The target is a bacterial 4Fe-4S ferredoxin-type domain-containing protein: MAESLNKEKARRAASHPDRPGDRCRAEPGAFRPVVNRNRCEAKGDCVEVCPYQVFEVARIESADFEALSLRGKLKVLVHGRKTAYTPNAAQCQACGLCVVACPEKAIALVPAPAPG

The starting binder is a 126-residue nanobody: DVQLVESGGGLVQAGGSLRVSCAASGRTDSRYAMGWFRQAPGKEREFVAAIILNNDFTYYADSVKGRFTISRDSAKNTVYLQMNSLKPEDTAVYYCAAEPPRPGIISPNPEDYNYWGQGTQVTVSS

This is the structural model for those sequences.
Amino acid sequence: MAESLNKEKARRAASHPDRPGDRCRAEPGAFRPVVNRNRCEAKGDCVEVCPYQVFEVARIESADFEALSLRGKLKVLVHGRKTAYTPNAAQCQACGLCVVACPEKAIALVPAPAPG
Amino acid sequence: DVQLVESGGGLVQAGGSLRVSCAASGRTDSRYAMGWFRQAPGKEREFVAAIILNNDFTYYADSVKGRFTISRDSAKNTVYLQMNSLKPEDTAVYYCAAEPPRPGIISPNPEDYNYWGQGTQVTVSS
Repeated sequence: MAESLNKEKARRAASHPDRPGDRCRAEPGAFRPVVNRNRCEAKGDCVEVCPYQVFEVARIESADFEALSLRGKLKVLVHGRKTAYTPNAAQCQACGLCVVACPEKAIALVPAPAPG
Repeated sequence: DVQLVESGGGLVQAGGSLRVSCAASGRTDSRYAMGWFRQAPGKEREFVAAIILNNDFTYYADSVKGRFTISRDSAKNTVYLQMNSLKPEDTAVYYCAAEPPRPGIISPNPEDYNYWGQGTQVTVSS
């Protein structure tokens, strides 16, 4: 079952003193979240707090697994061979909830690639 | 307040390598990014690379991806930029920048960064 929006967890993240995007939202597509898969433990907090449904926790793809450090590979195997993906990254508005909600601090906001 | 001092610039032949360093002093906050910009004569200051200190998340401009590596030494409060396969187009003054206004965000816009070093010259001869 896909994780649904957790309003309580999202409220705590919104009030977190370290939350990026203090009152400033970016236009959709200006920034995107990126996951450090060596740190990600697939706990799904990012899915639970994102109001734009950017994230999905899913089985790690072969190429992403091969790119992990040795420790990262062991971590992913121990945590069910899953990681967070951002299939709807274009909907991100840089609110920062995912950055502060992730217990592993595995998420940062970066500029979206420019076309061309 | 944070003070940034770059070092390690110099003259190098094309295809060569150089490592520049940025030593931070004062009160640093590891939740924020530190990074590198560069400015060639007659051009605008452009983003090169950044690292978020508390999780080592790195991000690179497309023009340097695969050739440059940003890293840090937390014991020395220092950020490094290893520049390999250098081209004459990499010639610029390289500036260290710190603390865009929000933790967890890397910005390509130099106006977002609160602290700057004075720069170190990197010259790549053909």

The site centres on target strand residues A108 to P111, with F31 and V34 alongside. The binder's CDR3 forms backbone hydrogen bonds to target L109 through G104 and I106, while its I105 lies against target P20, F31 and L109. CDR2 covers target V34, A108 and V110, and CDR1 reaches target D18. Numbering is sequential along each chain and follows no antibody scheme. All structures and effects on binding here are computed predictions, and none has been measured.

Each trial mutates the parent, meaning the best design so far.

## Trial 1: positions 31, 102 and 108

The mutations are R to I at position 31, R to H at 102 and P to V at 108. In the parent, R31 forms a salt bridge with target D18, R102 lies against target P20, G21 and C24, and P108 meets target P111. Introducing all three is predicted to lower binding. No reliable pose emerges, so the loss cannot be traced to one contact.

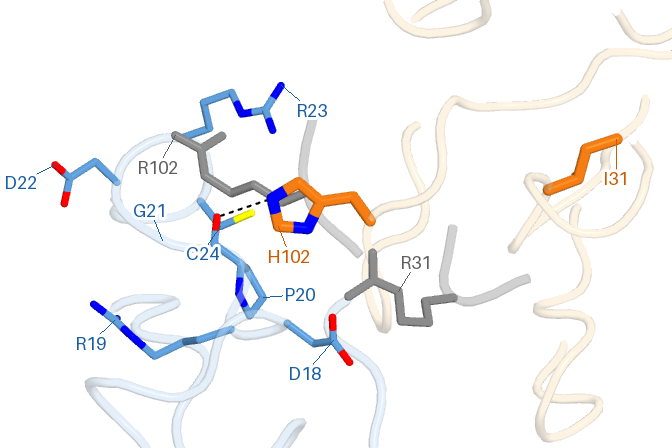
R to H at 102 and R to I at 31, with old side chains gray, new ones orange and target residues, including D18, P20 and C24, blue. Throughout, dashed lines are the polar contacts of just the one model drawn; the text goes by what most predictions agree on, which may be fewer bonds.

## Trial 2: position 104

G to A at position 104 adds a methyl group where the binder's backbone bonds to target L109. Against the parent, this is predicted to make a poorer binder. Its placement is uncertain, but glycine's conformational freedom may help the loop meet the strand.

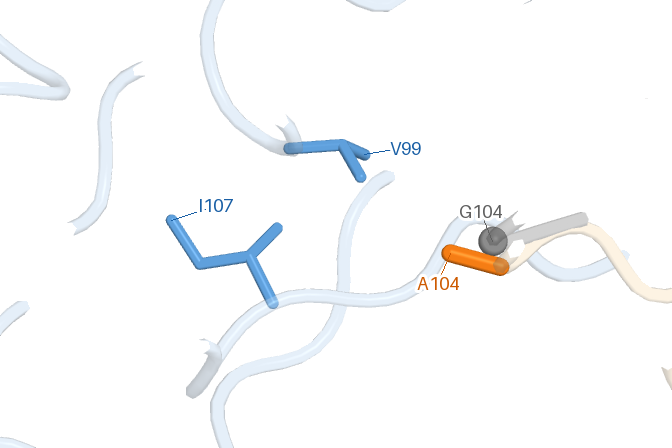
G to A at 104, with target V99 and I107.

## Trial 3: positions 31, 54, 102 and 103

This trial combines R to I at position 31, N to L at 54, R to H at 102 and P to L at 103. The arginines contact target D18 and the P20 region, respectively. Binder N54 only grazes target R39 and K105, as P103 does target D18 and P20. There is reason to expect weaker binding. Losing the salt bridge could contribute, though there is no dependable structure to check.

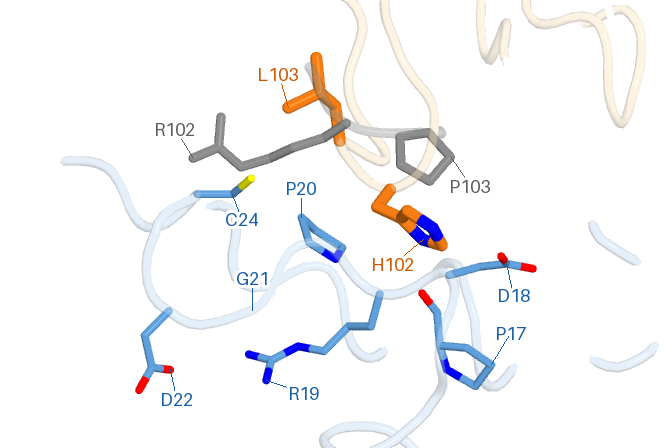
R to H at 102 and P to L at 103, with target D18, P20, G21 and C24.

## Trial 4: position 106

I to M at position 106 replaces a residue that bonds to the backbone of target L109 and rests on V110. With methionine, predicted binding weakens. The new contacts are unresolved; possibly the branched isoleucine supports strand pairing better than a flexible side chain does.

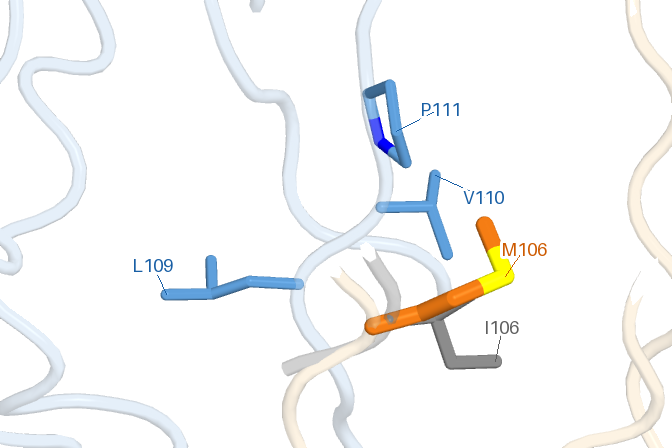
I to M at 106, with target L109, V110 and P111.

## Trial 5: positions 57, 59, 102 and 106

Here we have F to W at position 57, Y to D at 59, R to V at 102 and I to F at 106. Binder R102 touches the target's P20 region, while the others cover target V34 and A108 to P111. The expected effect on affinity is detrimental. The binder cannot be placed reliably, but larger rings and a carboxylate may suit these nonpolar strands poorly.

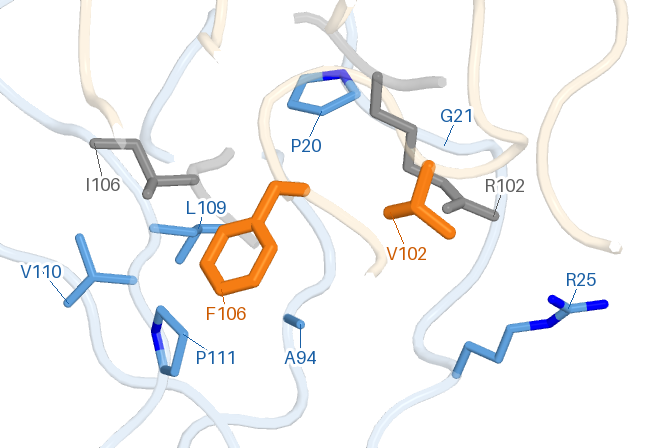
R to V at 102 and I to F at 106, with target P20, G21 and L109 to P111.

## Trial 6: position 59

Y to V at position 59 removes a tyrosine that lies on target V110 and P111 and hydrogen bonds to the latter's backbone. With this mutation, the complex is predicted to form less readily. No clear pose results; valine is probably too short to replace the ring's packing.

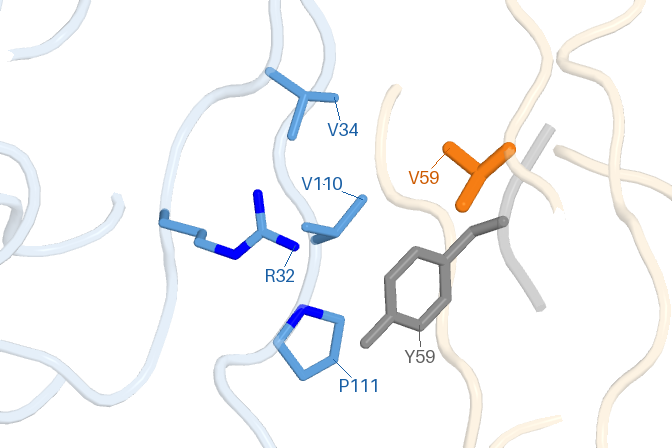
Y to V at 59, with target V34, V110 and P111.

## Trial 7: position 102

R to H at position 102 now comes alone, replacing the arginine against target P20, G21 and C24. Introducing it is expected to lower binding. The geometry is uncertain, but this parent may depend on arginine's reach to hold that edge of the site.

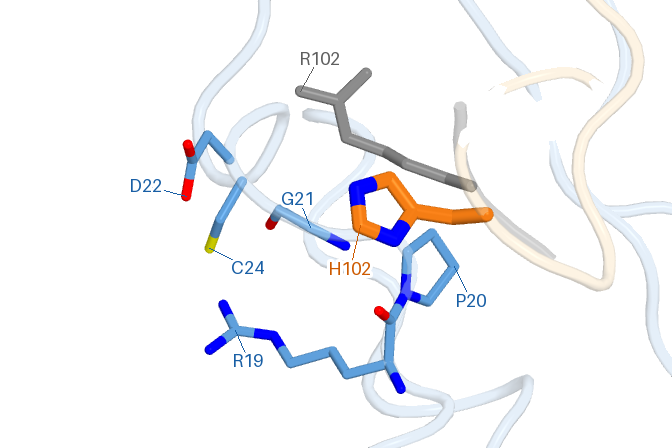
R to H at 102, with target P20, G21 and C24.

## Trial 8: position 103

P to D at position 103 changes a residue that only brushes target D18 and P20. The prediction is a poorer binder than the parent, with no settled pose. Such light contacts do not explain the loss, so proline may matter for the loop's shape.

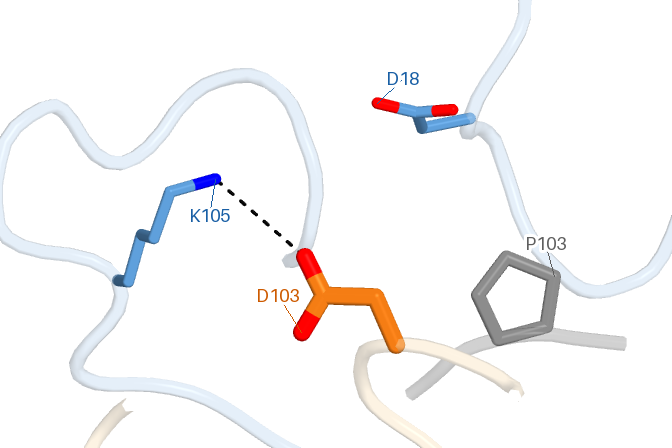
P to D at 103, with target D18 and K105.

## Trial 9: position 57

Still on the starting design, F to I at position 57 replaces a ring lying on target V34, A108 and V110. There is reason to expect much stronger binding, and this becomes the parent.

The isoleucine keeps target V34 and A108, leaves V110, and adds N36 and I107. A compact, branched hydrocarbon probably seats better against these strands than the ring does. Contacts shift elsewhere too: binder P108 gains target F31, and binder R102 forms a salt bridge with target D22 while nearing the like-charged R23. Binder R31 loses its packing on target D18, and binder Y59 its hydrogen bond to target P111.

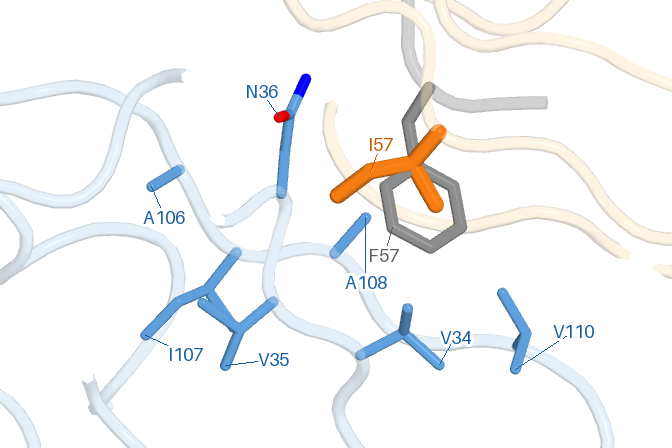
F to I at 57, with target V34, N36, I107 and A108.

## Trial 10: positions 57, 106 and 109

The mutations are I to H at position 57, I to F at 106 and N to R at 109. Binder I57 occupies the patch around target V34, and binder I106 lies along target L109 to P111; the asparagine has no steady contact. With these, predicted binding weakens sharply. No trustworthy pose remains, though a polar ring at 57 and extra bulk at 106 are both plausible causes.

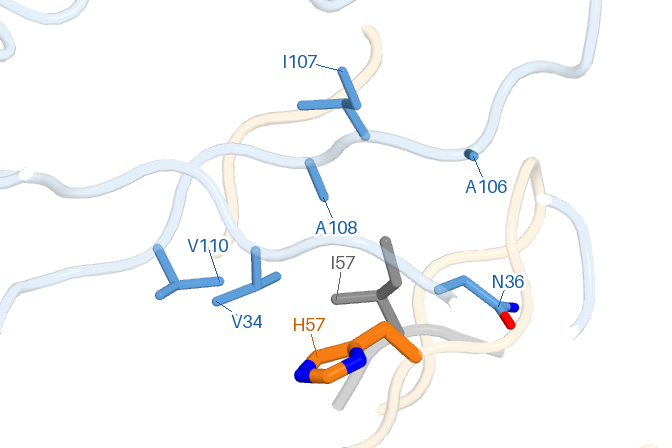
I to H at 57, with target V34, N36, I107 and A108.

## Trial 11: positions 33, 101 and 107

A to S at position 33, P to Q at 101 and S to M at 107 all change residues with no steady target contact. The expected effect on affinity is beneficial, and all three are carried forward. Only the methionine reaches the target, just grazing its F31. That hardly explains the gain, which may instead come from altered loop conformation.

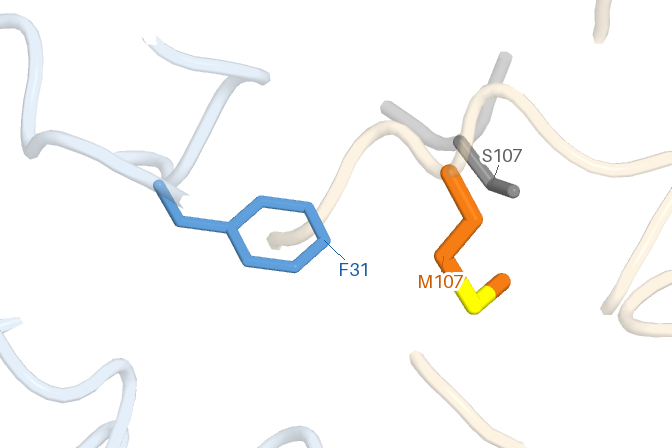
S to M at 107, with target F31.

## Trial 12: position 99

E to D at position 99 shortens an acidic side chain that makes no consistent target contact. The complex is predicted to form about as readily, so the parent keeps glutamate. Aspartate makes no steady contact either. Binder R102 and M107 settle against target C24 and F31, respectively, without evident benefit.

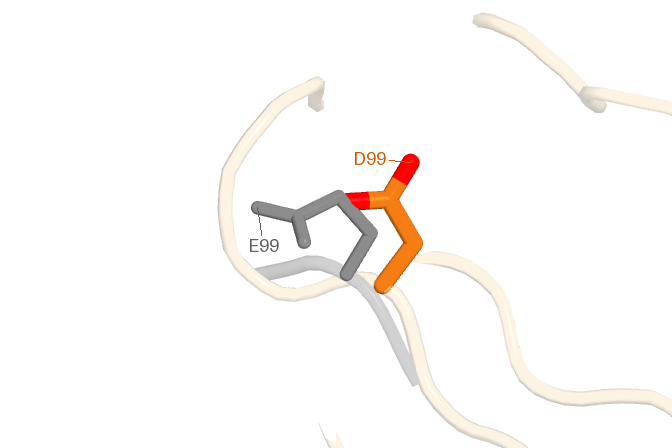
E to D at 99, with no target residue near enough to draw.

## Trial 13: positions 57, 102 and 106

This trial makes I to V at position 57, R to S at 102 and I to F at 106. In that order, the old residues cover the patch around target V34, skim G21, and contact L109 and P111. Introducing the set is predicted to lower binding greatly, leaving no reliable pose. Valine may underfill its patch, but phenylalanine at 106 also appears in two earlier losses, and neither is tested alone.

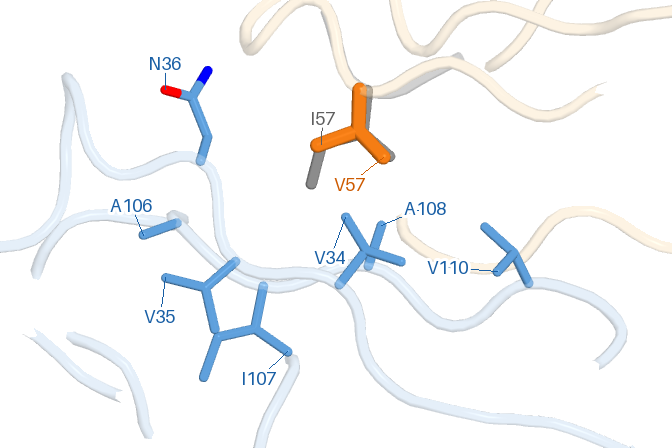
I to V at 57, with target V34, N36, I107 and A108.

## Trial 14: positions 55, 104, 106 and 108

The mutations are N to S at position 55, G to D at 104, I to L at 106 and P to L at 108. Binder N55 hydrogen bonds to target N36, K105 and I107. Binder G104 and I106 pair with target L109, and the proline touches target F31 and P111. The variant is predicted to be a poorer binder than the parent.

Both backbone bonds to target L109 survive, and the new residues at 104 and 106 add packing on target V99 and V110. However, serine loses the bonds to target K105 and I107, and leucine at 108 loses target F31. Binder Y59 and P103 also lose packing, while target R39 gains a salt bridge from binder D56 and a like-charged neighbour in binder R72. The losses apparently outweigh the additions.

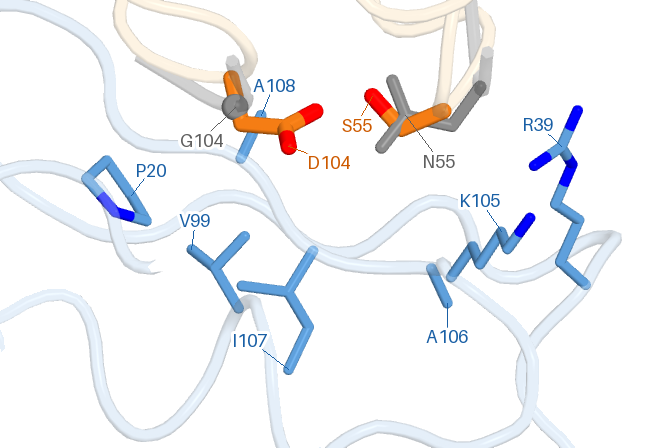
N to S at 55 and G to D at 104, with target R39, V99, K105 and I107.

## Trial 15: position 102

R to H at position 102 returns, in a parent whose arginine only skims target G21. There is reason to expect neither stronger nor weaker binding, and the parent stays. Histidine lies against target R23 and C24, binder M107 settles on target F31, and binder D112 forms a salt bridge with target R25. The contrast with trial 7 suggests that the interface no longer depends on this arginine.

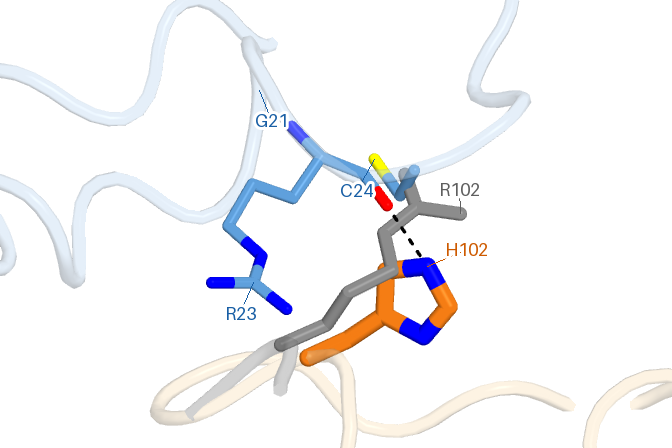
R to H at 102, with target G21, R23 and C24.

## Trial 16: positions 55, 102 and 106

Here we have N to G at position 55, R to F at 102 and I to N at 106. The parent's asparagine bonds to target N36, K105 and I107, its arginine brushes G21, and its isoleucine meets L109 and P111. With these mutations, computed binding weakens greatly. The pose is unresolved, but removing hydrogen-bonding groups at 55 and putting an amide against nonpolar target P111 could both be costly.

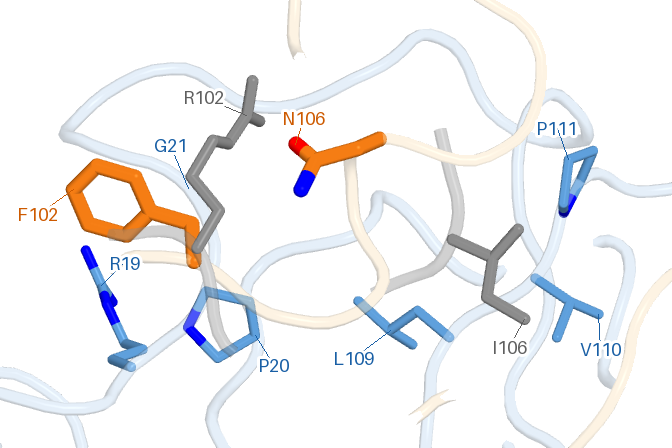
R to F at 102 and I to N at 106, overlaid on the parent's pose, with target G21 and L109 to P111.

## Trial 17: positions 54, 55, 59 and 108

This trial combines N to T at position 54, N to D at 55, Y to K at 59 and P to I at 108. The asparagines bond to target R39, N36, K105 and I107, while the two rings cover target F31, V110 and P111. The expected effect on affinity is strongly detrimental.

Threonine keeps the backbone bond to target R39. Aspartate gains a salt bridge there but loses the bonds to the target backbone at K105 and I107, probably because it lacks asparagine's amide donor. Lysine trades packing on target P111 for a hydrogen bond, isoleucine loses target F31, and binder R31 loses its salt bridge. Any of these losses may contribute.

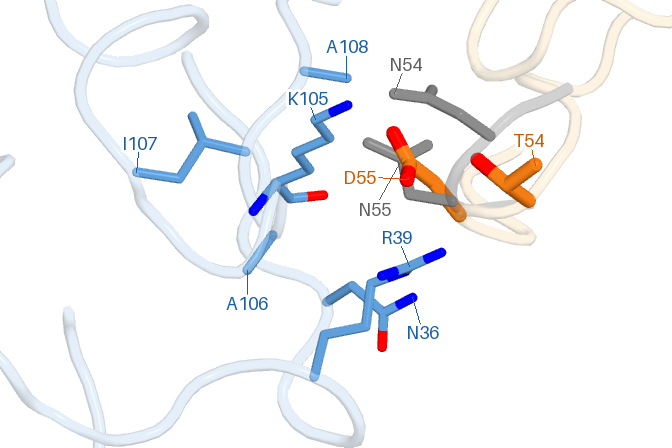
N to D at 55 and N to T at 54, with target N36, R39, K105 and I107.

## Trial 18: positions 52, 54, 102 and 111

The mutations are I to V at position 52, N to E at 54, R to H at 102 and E to K at 111. The first three old residues respectively touch target A108, make a backbone bond with R39 and graze G21; the fourth has no steady contact. The complex is predicted to form more readily, and all four are kept.

Valine retains target A108. Glutamate keeps the bond to target R39 and adds packing on K105, histidine rests on target R23, and lysine makes no steady contact. An acidic residue plausibly suits the basic surroundings of position 54, though no salt bridge appears there and its contribution is not isolated.

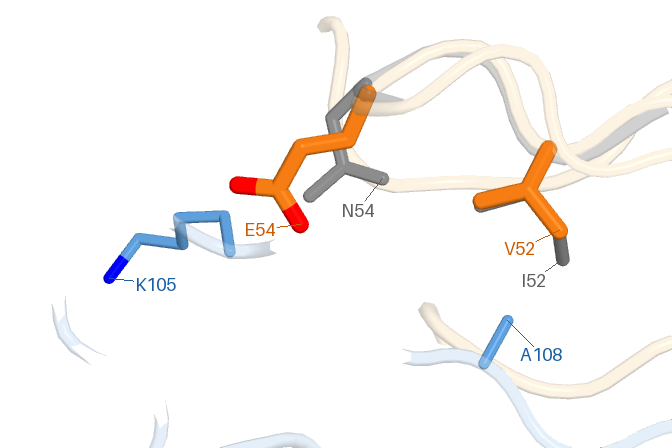
N to E at 54 and I to V at 52, with target K105 and A108.

## The resulting design

The best design, predicted to bind far better than the start, combines the mutations of trials 9, 11 and 18: DVQLVESGGGLVQAGGSLRVSCAASGRTDSRYSMGWFRQAPGKEREFVAAIVLENDITYYADSVKGRFTISRDSAKNTVYLQMNSLKPEDTAVYYCAAEPQHPGIIMPNPKDYNYWGQGTQVTVSS

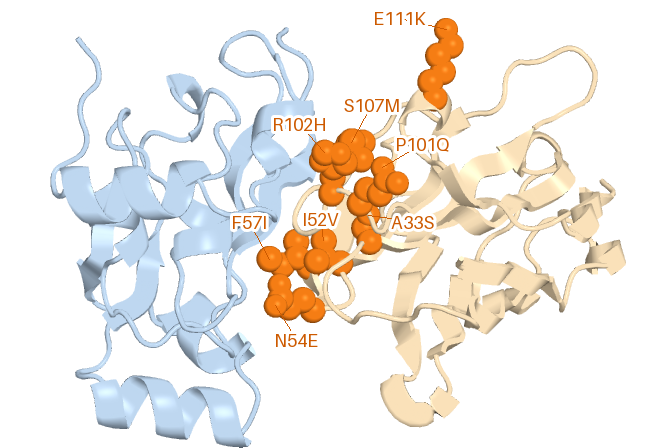
The whole final complex, with the target pale blue, the binder pale orange and side chains that differ from the start as orange spheres.

## What this target wants

The predictions favor a binder that pairs its backbone with target L109 and surrounds that pairing with well-fitted nonpolar side chains. In CDR3, that means glycine at 104 and isoleucine at 106, flanked by prolines at 103 and 108, although 108 is only ever changed in combination. Binder I105, never mutated, covers target P20, C24, F31 and L109.

In CDR2, the clearest preference is isoleucine over phenylalanine at 57, against target V34, N36, I107 and A108. Tyrosine at 59 suits target V110 and P111, and asparagine at 55 appears to suit the target's exposed backbone. At the rim, the final model pairs binder R31 with target D18 and binder E99 with target R23, and places binder E54 against target K105. Position 102 accepts histidine in the later designs, though not in the starting one.

The predictions argue against alanine at 104, methionine at 106, aspartate at 103 and valine at 59. Less directly, from combined mutations, they disfavor rings or polar groups at 57 and 106, and giving up binder N55's hydrogen bonds, even in exchange for a salt bridge.